The starting design was an antibody Fv whose heavy chain (HC) and light chain (LC) both lay against a Nif11 domain-containing protein from Pseudoalteromonas. All structures and binding changes described here were computational predictions, and none was observed experimentally.

Target sequence: MGLNSNGLKQFSENLKKLQNKQSVPLDDLMTDKFIADNTHHKTFEKLLNASGYSVETESDFEVIPDDKWDIHIANCTNFSSWQEMQQAAANEYVSKQLLG

Starting design: VH: EVQLVESGGDLVKPGGSLKLSCAASGFTFSNFWMSWVRQTPDKRLEWVATIDKFGSDTYYPDSVKGRFTISRDNAKNTLYLQMSSLKSEDSAMYYCARLDSGSNGRLAYWGQGTLVTVSA VL: DIVMTQSPSSLTVTAGEKVTMSCTSSQSLVDEDDGDITLTWYQQKPGQPPKVLIYWADRRESGVPDRFTGSGSGTDFTLTISSVQAEDLAVYYCQNYLNNVLTFGGGTKLELK

Modelled complex:
């Protein structure tokens, strides 16, 4: 876990608890709608590209300093941290699954 | 629910000063950029000032630059606009607005406004 | 400075008609870094502050009816109301955001016969 180890770890743990042993891929949580509604970008890929880091694998994530990623998130989204953003995305995902 | 409540609008003479306030509630104020926008009697909307979520960067159009100062107190959930050297052209309804996703320019929530009249 | 020009300045229509109004920018609104367009449409009903209808040029704000559609690119943008309802009486404004500057158009007033 490379960006914000507490935030990424907590995100993974919350998803497992909610999905009863199944992981939800990050791409399924960071939908175009969620990103366009809550950030300066229309897609998560564009948000990543604006950071200046090339992130194509999990290990690419792990080399990004946690504090640098949190600063990027705070600057270009309606959230103060990556953990806050992930929680908001997870809440929206769960609401959509439960309410249709 | 998101609420923005402006106050401090008044009748003032040209050359005068006035400080507007906007009390925010129902959201995490410190996560959002904030703007002041005014509506003149002819119903035109004019952007007046923007401040980032940290209070570190401010932006103004040329028409008010040097006369108006936007500021915020994140501990009090309050946005301010200090106006000086007021002119009759500054007469307007002044709105406090939340700038969602700062770079996309969306003013998602607006207050009801406070009226400023500059008249001799 | 960017100038946003809206036309027509006013429209009078019958309920159920299709309405189209335009917003033209003096320069391209395409973001040089990511290619996205920061254009917002607002609706302002009498006695109320403006309300977002469309952002990112073509994305409807939550709760906005499907009859409202935003389109366009570059310098030319259109708001369309496919079947006008009585509650759509309002002034409509376009607004761009570029280099931390917000610029509004002059508005289009929609009236019903």
């Amino acid at each position: 876990m490379g960006l914000n180890s507490n935030g990424l770890k907590q995100f993974s743990e919350n998803l497992k608890k909610l999905q009863n042993k199944q992981s939800v891929p990050l791409d399924d949580l960071m939908t175009d709608k969620f990103i366009a509604d809550n950030t300066h970008h229309k897609t998560f890929e564009k948000l990543l590209n604006a950071s200046g880091y090339s992130v194509e694998t999990e290990s690419d994530f792990e080399v990004i300093p946690d504090d640098k990623w949190d600063i990027h998130i705070a600057n270009c989204t309606n959230f103060s941290s990556w953990q806050e953003m992930q929680q908001a995305a997870a809440n929206e995902y769960v609401s959509k699954q439960l309410l249709g | 629910e998101v609420q923005l409540v402006e106050s401090g609008g008044d009748l003032v003479k040209p050359g005068g000063s006035l400080k507007l306030s906007c009390a925010a509630s129902g959201f995490t104020f410190s996560n959002f950029w904030m703007s002041w926008v005014r509506q003149t009697p002819d119903k035109r909307l004019e952007w007046v000032a923007t401040i980032d979520k940290f209070g570190s960067d401010t932006y103004y159009p040329d028409s008010v630059k040097g006369r108006f100062t936007i500021s915020r107190d994140n501990a009090k959930n309050t946005l301010y606009l200090q106006m000086s050297s007021l002119k009759s052209e500054d007469s307007a309804m002044y709105y406090c607005a939340r700038l969602d996703s700062g770079s996309n320019g969306r003013l998602a929530y607006w207050g009801q406004g406070t009226l400023v009249t500059v008249s001799a | 400075d960017i100038v946003m020009t809206q036309s027509p300045s006013s429209l009078t229509v019958t309920a159920g008609e299709k309405v189209t109004m335009s917003c033209t920018s003096s320069q391209s609104l395409v973001d040089e870094d990511d290619g996205d367009i920061t254009l917002t449409w607002y609706q302002q009903k009498p006695g109320q502050p403006p309300k977002v209808l469309i952002y990112w040029a073509d994305r409807r704000e939550s709760g906005v009816p499907d009859r409202f559609t935003g389109s366009g690119s570059g310098t030319d943008f259109t708001l369309t109301i496919s079947s006008v309802q009585a509650e759509d009486l309002a002034v409509y404004y376009c607004q761009n955001y570029l280099n931390n500057v917000l610029t509004f158009g002059g508005g289009t007033k929609l009236e019903l016969k």

Residues were numbered sequentially along each chain, without an antibody numbering scheme. The HC addressed two target loops: HC Asn31, Phe32 and Lys53 gathered around the one containing Asn78, while HC Ser101 and Ser103 in CDR-H3 met the one containing Thr39 and His40. Alongside them, LC Tyr55 and Trp56 lay over the target stretch from Ala36 to Lys42, and LC Asp36 formed a salt bridge with target Lys46.

The first design, LC Y55M, was predicted to bind the target more loosely than the starting design. The framework tyrosine had packed against target Asp37 and hydrogen-bonded to it, whereas with methionine no reliable binding pose emerged. A flexible thioether was perhaps a poor substitute for a rigid ring, and the starting design was retained.

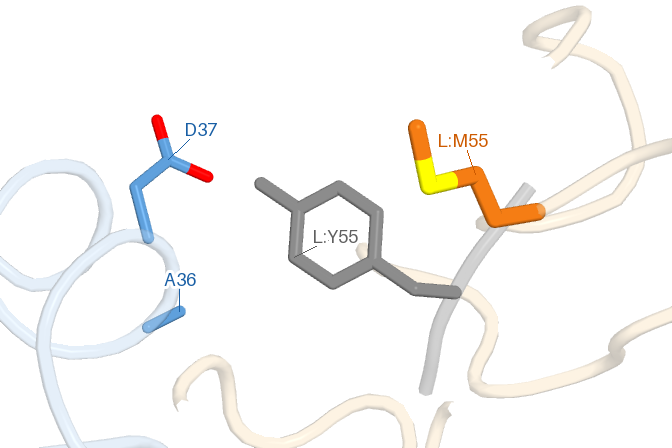
LC Y55M beside target Ala36 and Asp37, with the old side chain in gray, the new one in orange and target residues in blue. Only one of the repeated predictions is pictured each time, with dashes for its possible hydrogen bonds; only those that persist from model to model count as bonds in the text.

With HC G102A/LC R59E, the antibody was expected to bind more strongly. HC position 102 only grazed target His40, as either glycine or alanine. LC Arg59 had hovered near target Asp32, Lys33, Ala36 and Lys42, whereas the glutamate packed against Lys42, and reversing the charge plausibly suited the nearby lysines. CDR-H3 also rearranged its contacts: the HC Asp100 backbone gained a hydrogen bond to target Asn78, while HC Ser101 lost its hold on target Thr39 and HC Ser103 lost a hydrogen bond to target His40. Neither mutation could be credited alone, and together they became the best design so far.

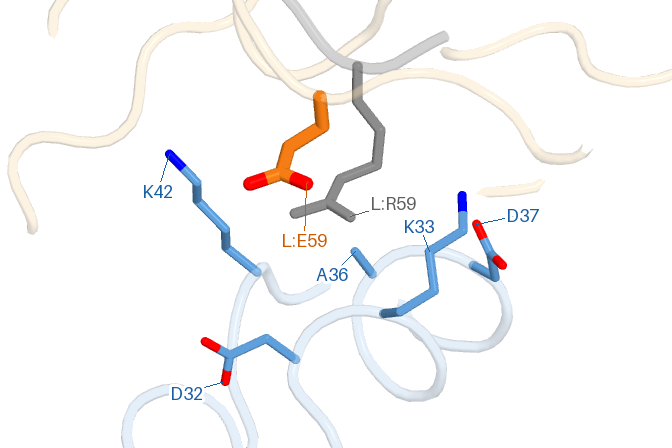
LC R59E with target Asp32, Lys33, Ala36, Asp37 and Lys42.

The computed effect of HC F32L/LC D58S on affinity was detrimental. Leucine still packed on target Asn78, as phenylalanine had, but serine gave up the aspartate's slight contact with target Lys42. Elsewhere, the LC Asp34 backbone lost its hydrogen bond to target Lys46, and LC Tyr55 no longer packed on target Ala36. Losing either the aromatic ring or the negative charge could have been responsible, and both mutations were dropped.

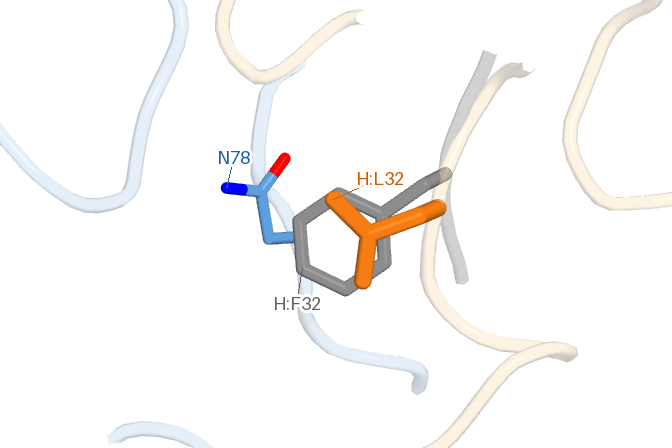
HC F32L next to target Asn78.

The design carrying LC S62E was predicted to bind about as tightly as the best design so far. The serine had only brushed target Lys33 and Asp37. Glutamate formed a salt bridge with the lysine but also brought its charge close to the aspartate, so attraction and repulsion may have cancelled. Serine was kept.

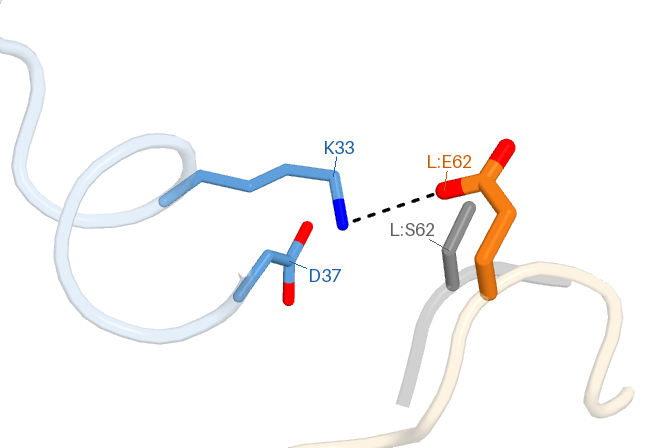
LC S62E with target Lys33 and Asp37.

Introducing HC S101N gave stronger modelled binding. The serine had by then been making only glancing contact with target Thr39 and His40, whereas asparagine hydrogen-bonded to the Thr39 backbone and packed on His40. Its longer, still compact polar side chain apparently reached a backbone group that serine no longer engaged. This mutation was carried forward.

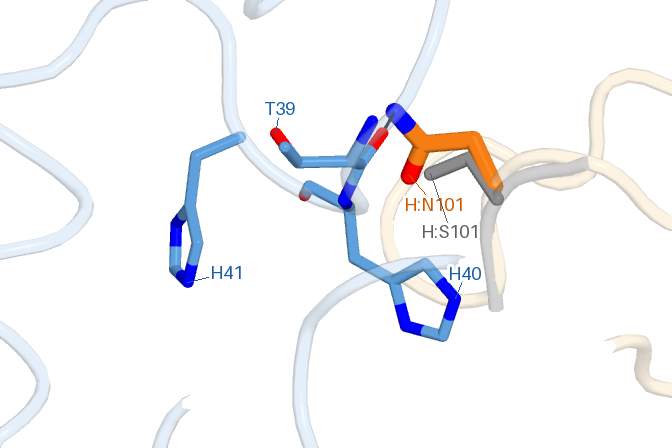
HC S101N with target Thr39, His40 and His41.

For LC E59L, the expected effect on affinity was unfavorable. Glutamate in the best design so far lay at the edge of contact with target Lys42, and leucine only skimmed Lys42 and Ala36. LC Asp34 and Trp56 gained contacts, while HC Trp33 lost its packing on target His40. These shifts offered no clear explanation, although losing a negative charge near a lysine was a plausible cost. Glutamate stayed.

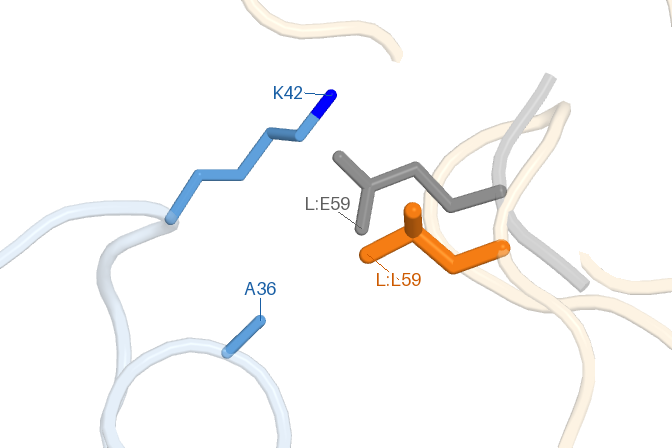
LC E59L near target Ala36 and Lys42.

HC D100S/S103Y was predicted to bind far more loosely and was discarded. The HC Asp100 backbone had hydrogen-bonded to target Asn78, and HC Ser103 had packed on target His40 and bonded to its backbone. The double mutant could not be placed on the target with confidence. Tyrosine may have crowded a site suited to serine, or the aspartate may have helped to shape CDR-H3, but the two effects were not separated.

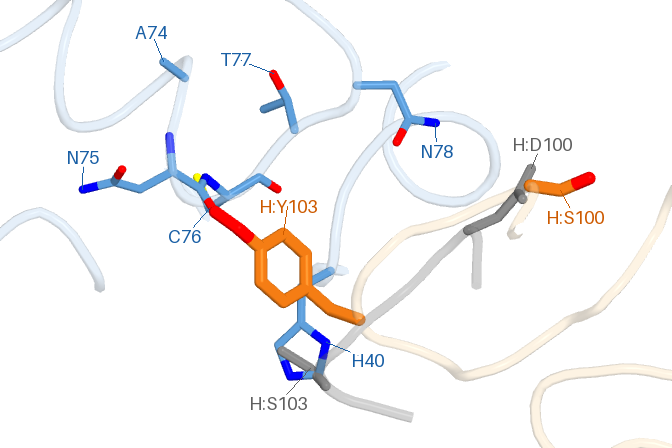
HC D100S/S103Y with target His40 and the stretch from Ala74 to Asn78.

When HC N31Q/W33S was applied, computed binding became much weaker. HC Asn31 had packed on target Asn78 and Phe79 and hydrogen-bonded to Glu84, while HC Trp33 had rested against target His40. No dependable pose remained after one side chain was lengthened and the other lost its ring system. This design alone could not apportion the loss, and it was set aside.

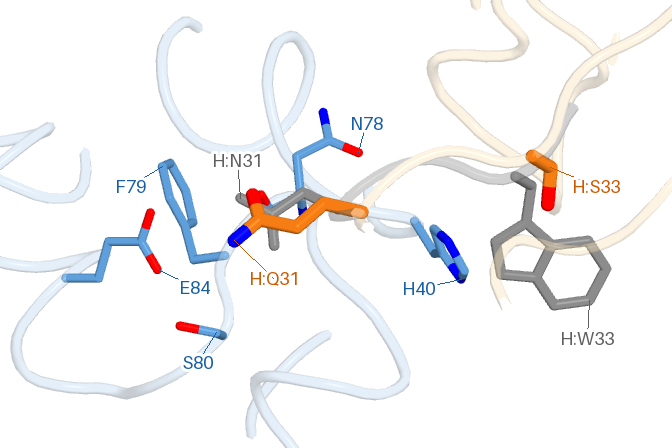
HC N31Q/W33S with target His40, Asn78, Phe79, Ser80 and Glu84.

The modelled effect of HC L99V on affinity was detrimental. Leucine had made no consistent contact with the target, and valine came only marginally within reach of target Asn78, so the contacts did not explain the result. The shorter, beta-branched residue may have supported CDR-H3 less well. Leucine was retained.

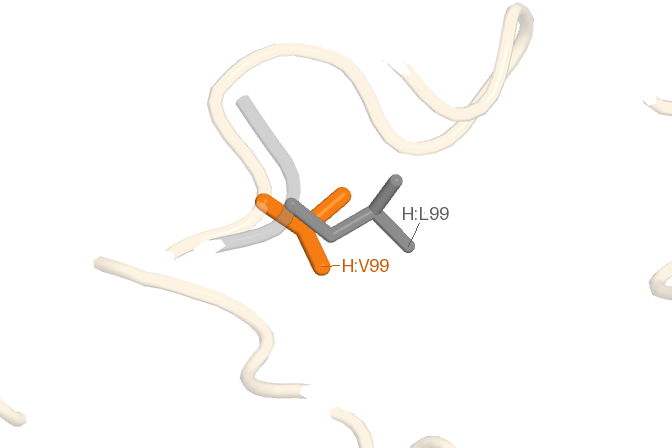
HC L99V, with no target residue near enough to be drawn.

The HC F54Y/N101Y design was expected to bind far less tightly. HC Phe54 had lightly touched target Ala74 and Asn75, and HC Asn101 had supplied the hydrogen bond to the target Thr39 backbone. With both tyrosines, the binding pose became uncertain. A bulky ring at HC position 101 might not have fitted where asparagine did, although the added hydroxyl at HC position 54 could also have contributed. Neither mutation was kept.

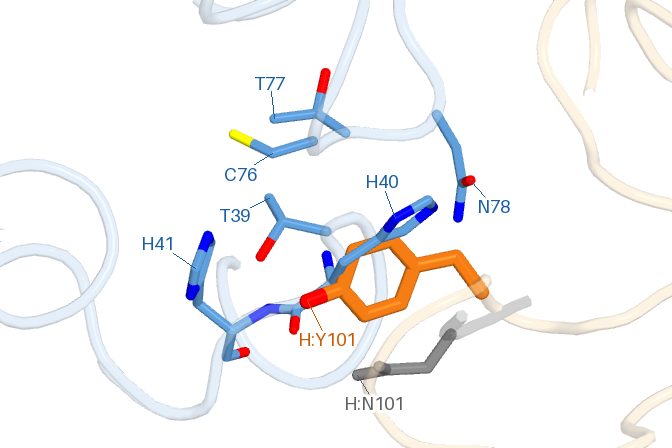
HC N101Y laid onto the earlier design's pose, with target Thr39, His40, His41, Cys76, Thr77 and Asn78.

With LC D34S, the antibody was predicted to bind less strongly. Both aspartate and serine hydrogen-bonded to target Lys46 through their backbone, so the direct contact was unchanged. The loss of negative charge near that lysine was a possible cause, and the mutation was not adopted.

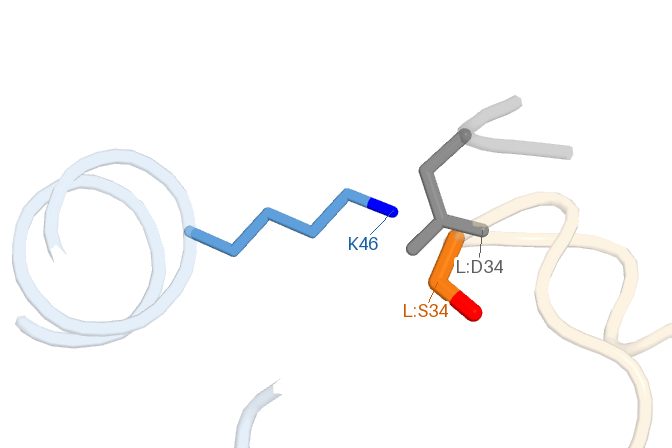
LC D34S beside target Lys46.

The computed effect of LC D34E/Y55F on affinity was beneficial. Glutamate preserved the charge and the backbone hydrogen bond to target Lys46, and its longer side chain also packed on Lys46 and hydrogen-bonded to target His41. Phenylalanine kept the tyrosine's packing on target Ala36 but gave up the hydrogen bond to Asp37. LC Glu59 meanwhile gained a salt bridge with target Lys42. The individual contributions were unresolved, but comparison with LC Y55M suggested that the ring mattered more than its hydroxyl. This pair became the best design so far.

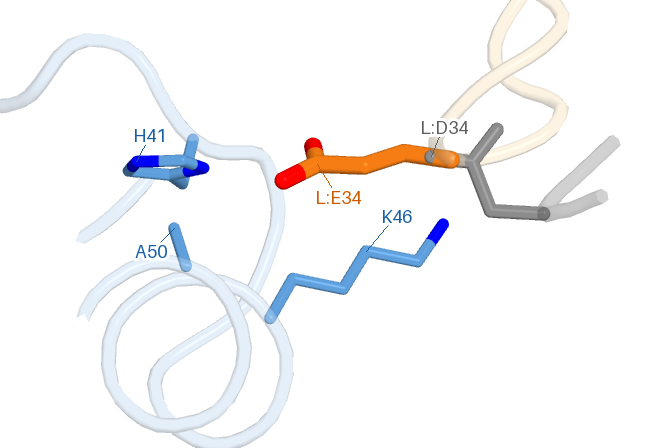
LC D34E with target His41, Lys46 and Ala50.

LC W56Y was predicted to tighten binding and was carried forward. Tryptophan and tyrosine both packed on target Lys42, so the contacts did not account for the gain. Either aromatic face can lie along a lysine side chain, and the smaller ring may simply have fitted more comfortably.

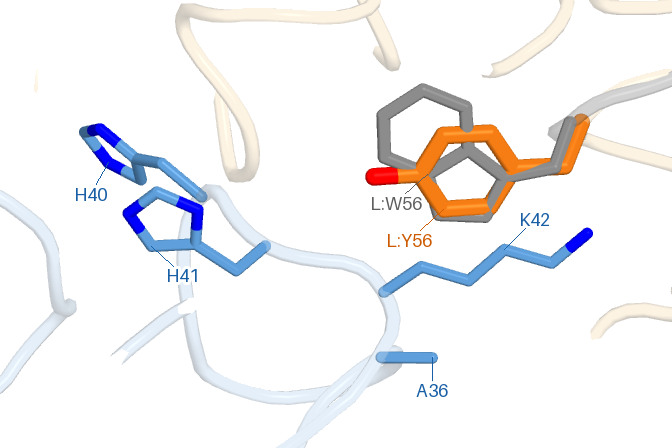
LC W56Y with target Ala36, His40, His41 and Lys42.

When HC W33S was introduced alone, the expected binding was much weaker. The packing of tryptophan against target His40 was removed, and no credible pose was found with serine. The large ring therefore appeared important, whether for meeting the histidine or for supporting the neighboring antibody loops, and it was retained. Its removal could have sufficed to explain the earlier HC N31Q/W33S result, leaving the effect of the glutamine unknown.

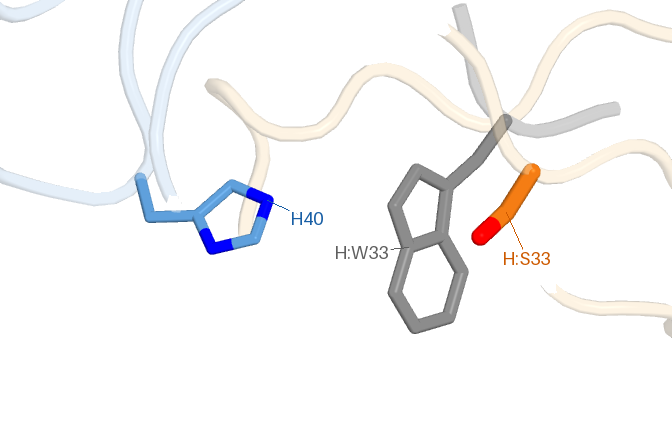
HC W33S next to target His40.

The predicted effect of HC F32T/K53H on affinity was strongly detrimental. HC Phe32 had packed on target Asn78, while HC Lys53 had packed on target Ala74 and hydrogen-bonded to the backbone of Ala74, Thr77 and Phe79. The double mutant had no well-defined pose. Histidine, shorter and mostly neutral, was unlikely to reproduce the way a lysine amine gathers backbone carbonyls, but the lost phenyl ring may also have mattered. Both mutations were rejected.

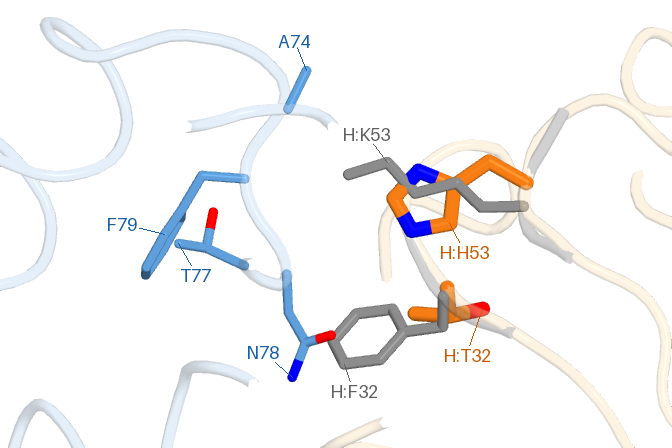
HC F32T/K53H laid onto the earlier design's pose, with target Ala74, Thr77, Asn78 and Phe79.

The best design overall thus combined HC S101N/G102A with LC D34E/Y55F/W56Y/R59E. It was predicted to bind far more strongly than the starting design, through a confidently modelled interface.

Final design: VH: EVQLVESGGDLVKPGGSLKLSCAASGFTFSNFWMSWVRQTPDKRLEWVATIDKFGSDTYYPDSVKGRFTISRDNAKNTLYLQMSSLKSEDSAMYYCARLDNASNGRLAYWGQGTLVTVSA VL: DIVMTQSPSSLTVTAGEKVTMSCTSSQSLVDEDEGDITLTWYQQKPGQPPKVLIFYADERESGVPDRFTGSGSGTDFTLTISSVQAEDLAVYYCQNYLNNVLTFGGGTKLELK

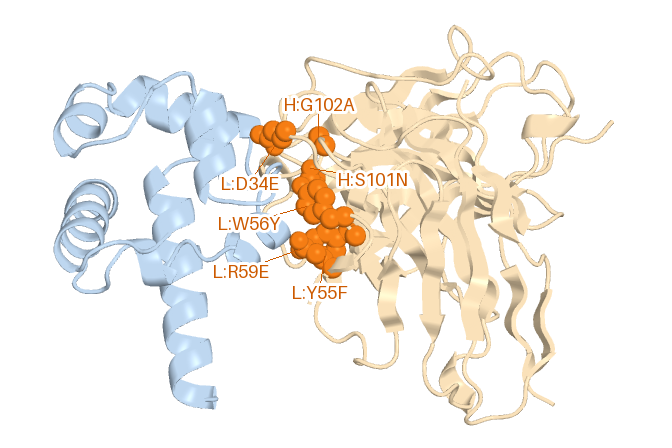
The whole final complex, with the target in pale blue, the antibody in pale orange and the side chains that differ from the start as orange spheres.

Taken together, the predictions favored a binder that surrounded target His40 with a large aromatic residue, HC Trp33, and compact CDR-H3 residues, HC Asn101, Ala102 and Ser103, supported by HC Leu99. The target's Asn78 loop was served by the amide of HC Asn31, the ring of HC Phe32, the backbone of HC Asp100 and the long, positively charged HC Lys53, although mutations at these positions were tested only in pairs. Target Lys42 and Lys46 were best met by acidic residues, LC Glu34, Asp36 and Glu59, with the rings of LC Phe55 and Tyr56 lying on target Ala36 and Lys42, respectively. The predictions argued against removing the rings at HC position 33 or LC position 55, against neutralizing LC position 34 or 59 and, less certainly, against placing tyrosine at HC position 101 or 103. An added salt bridge brought no predicted benefit where it also placed like charges together.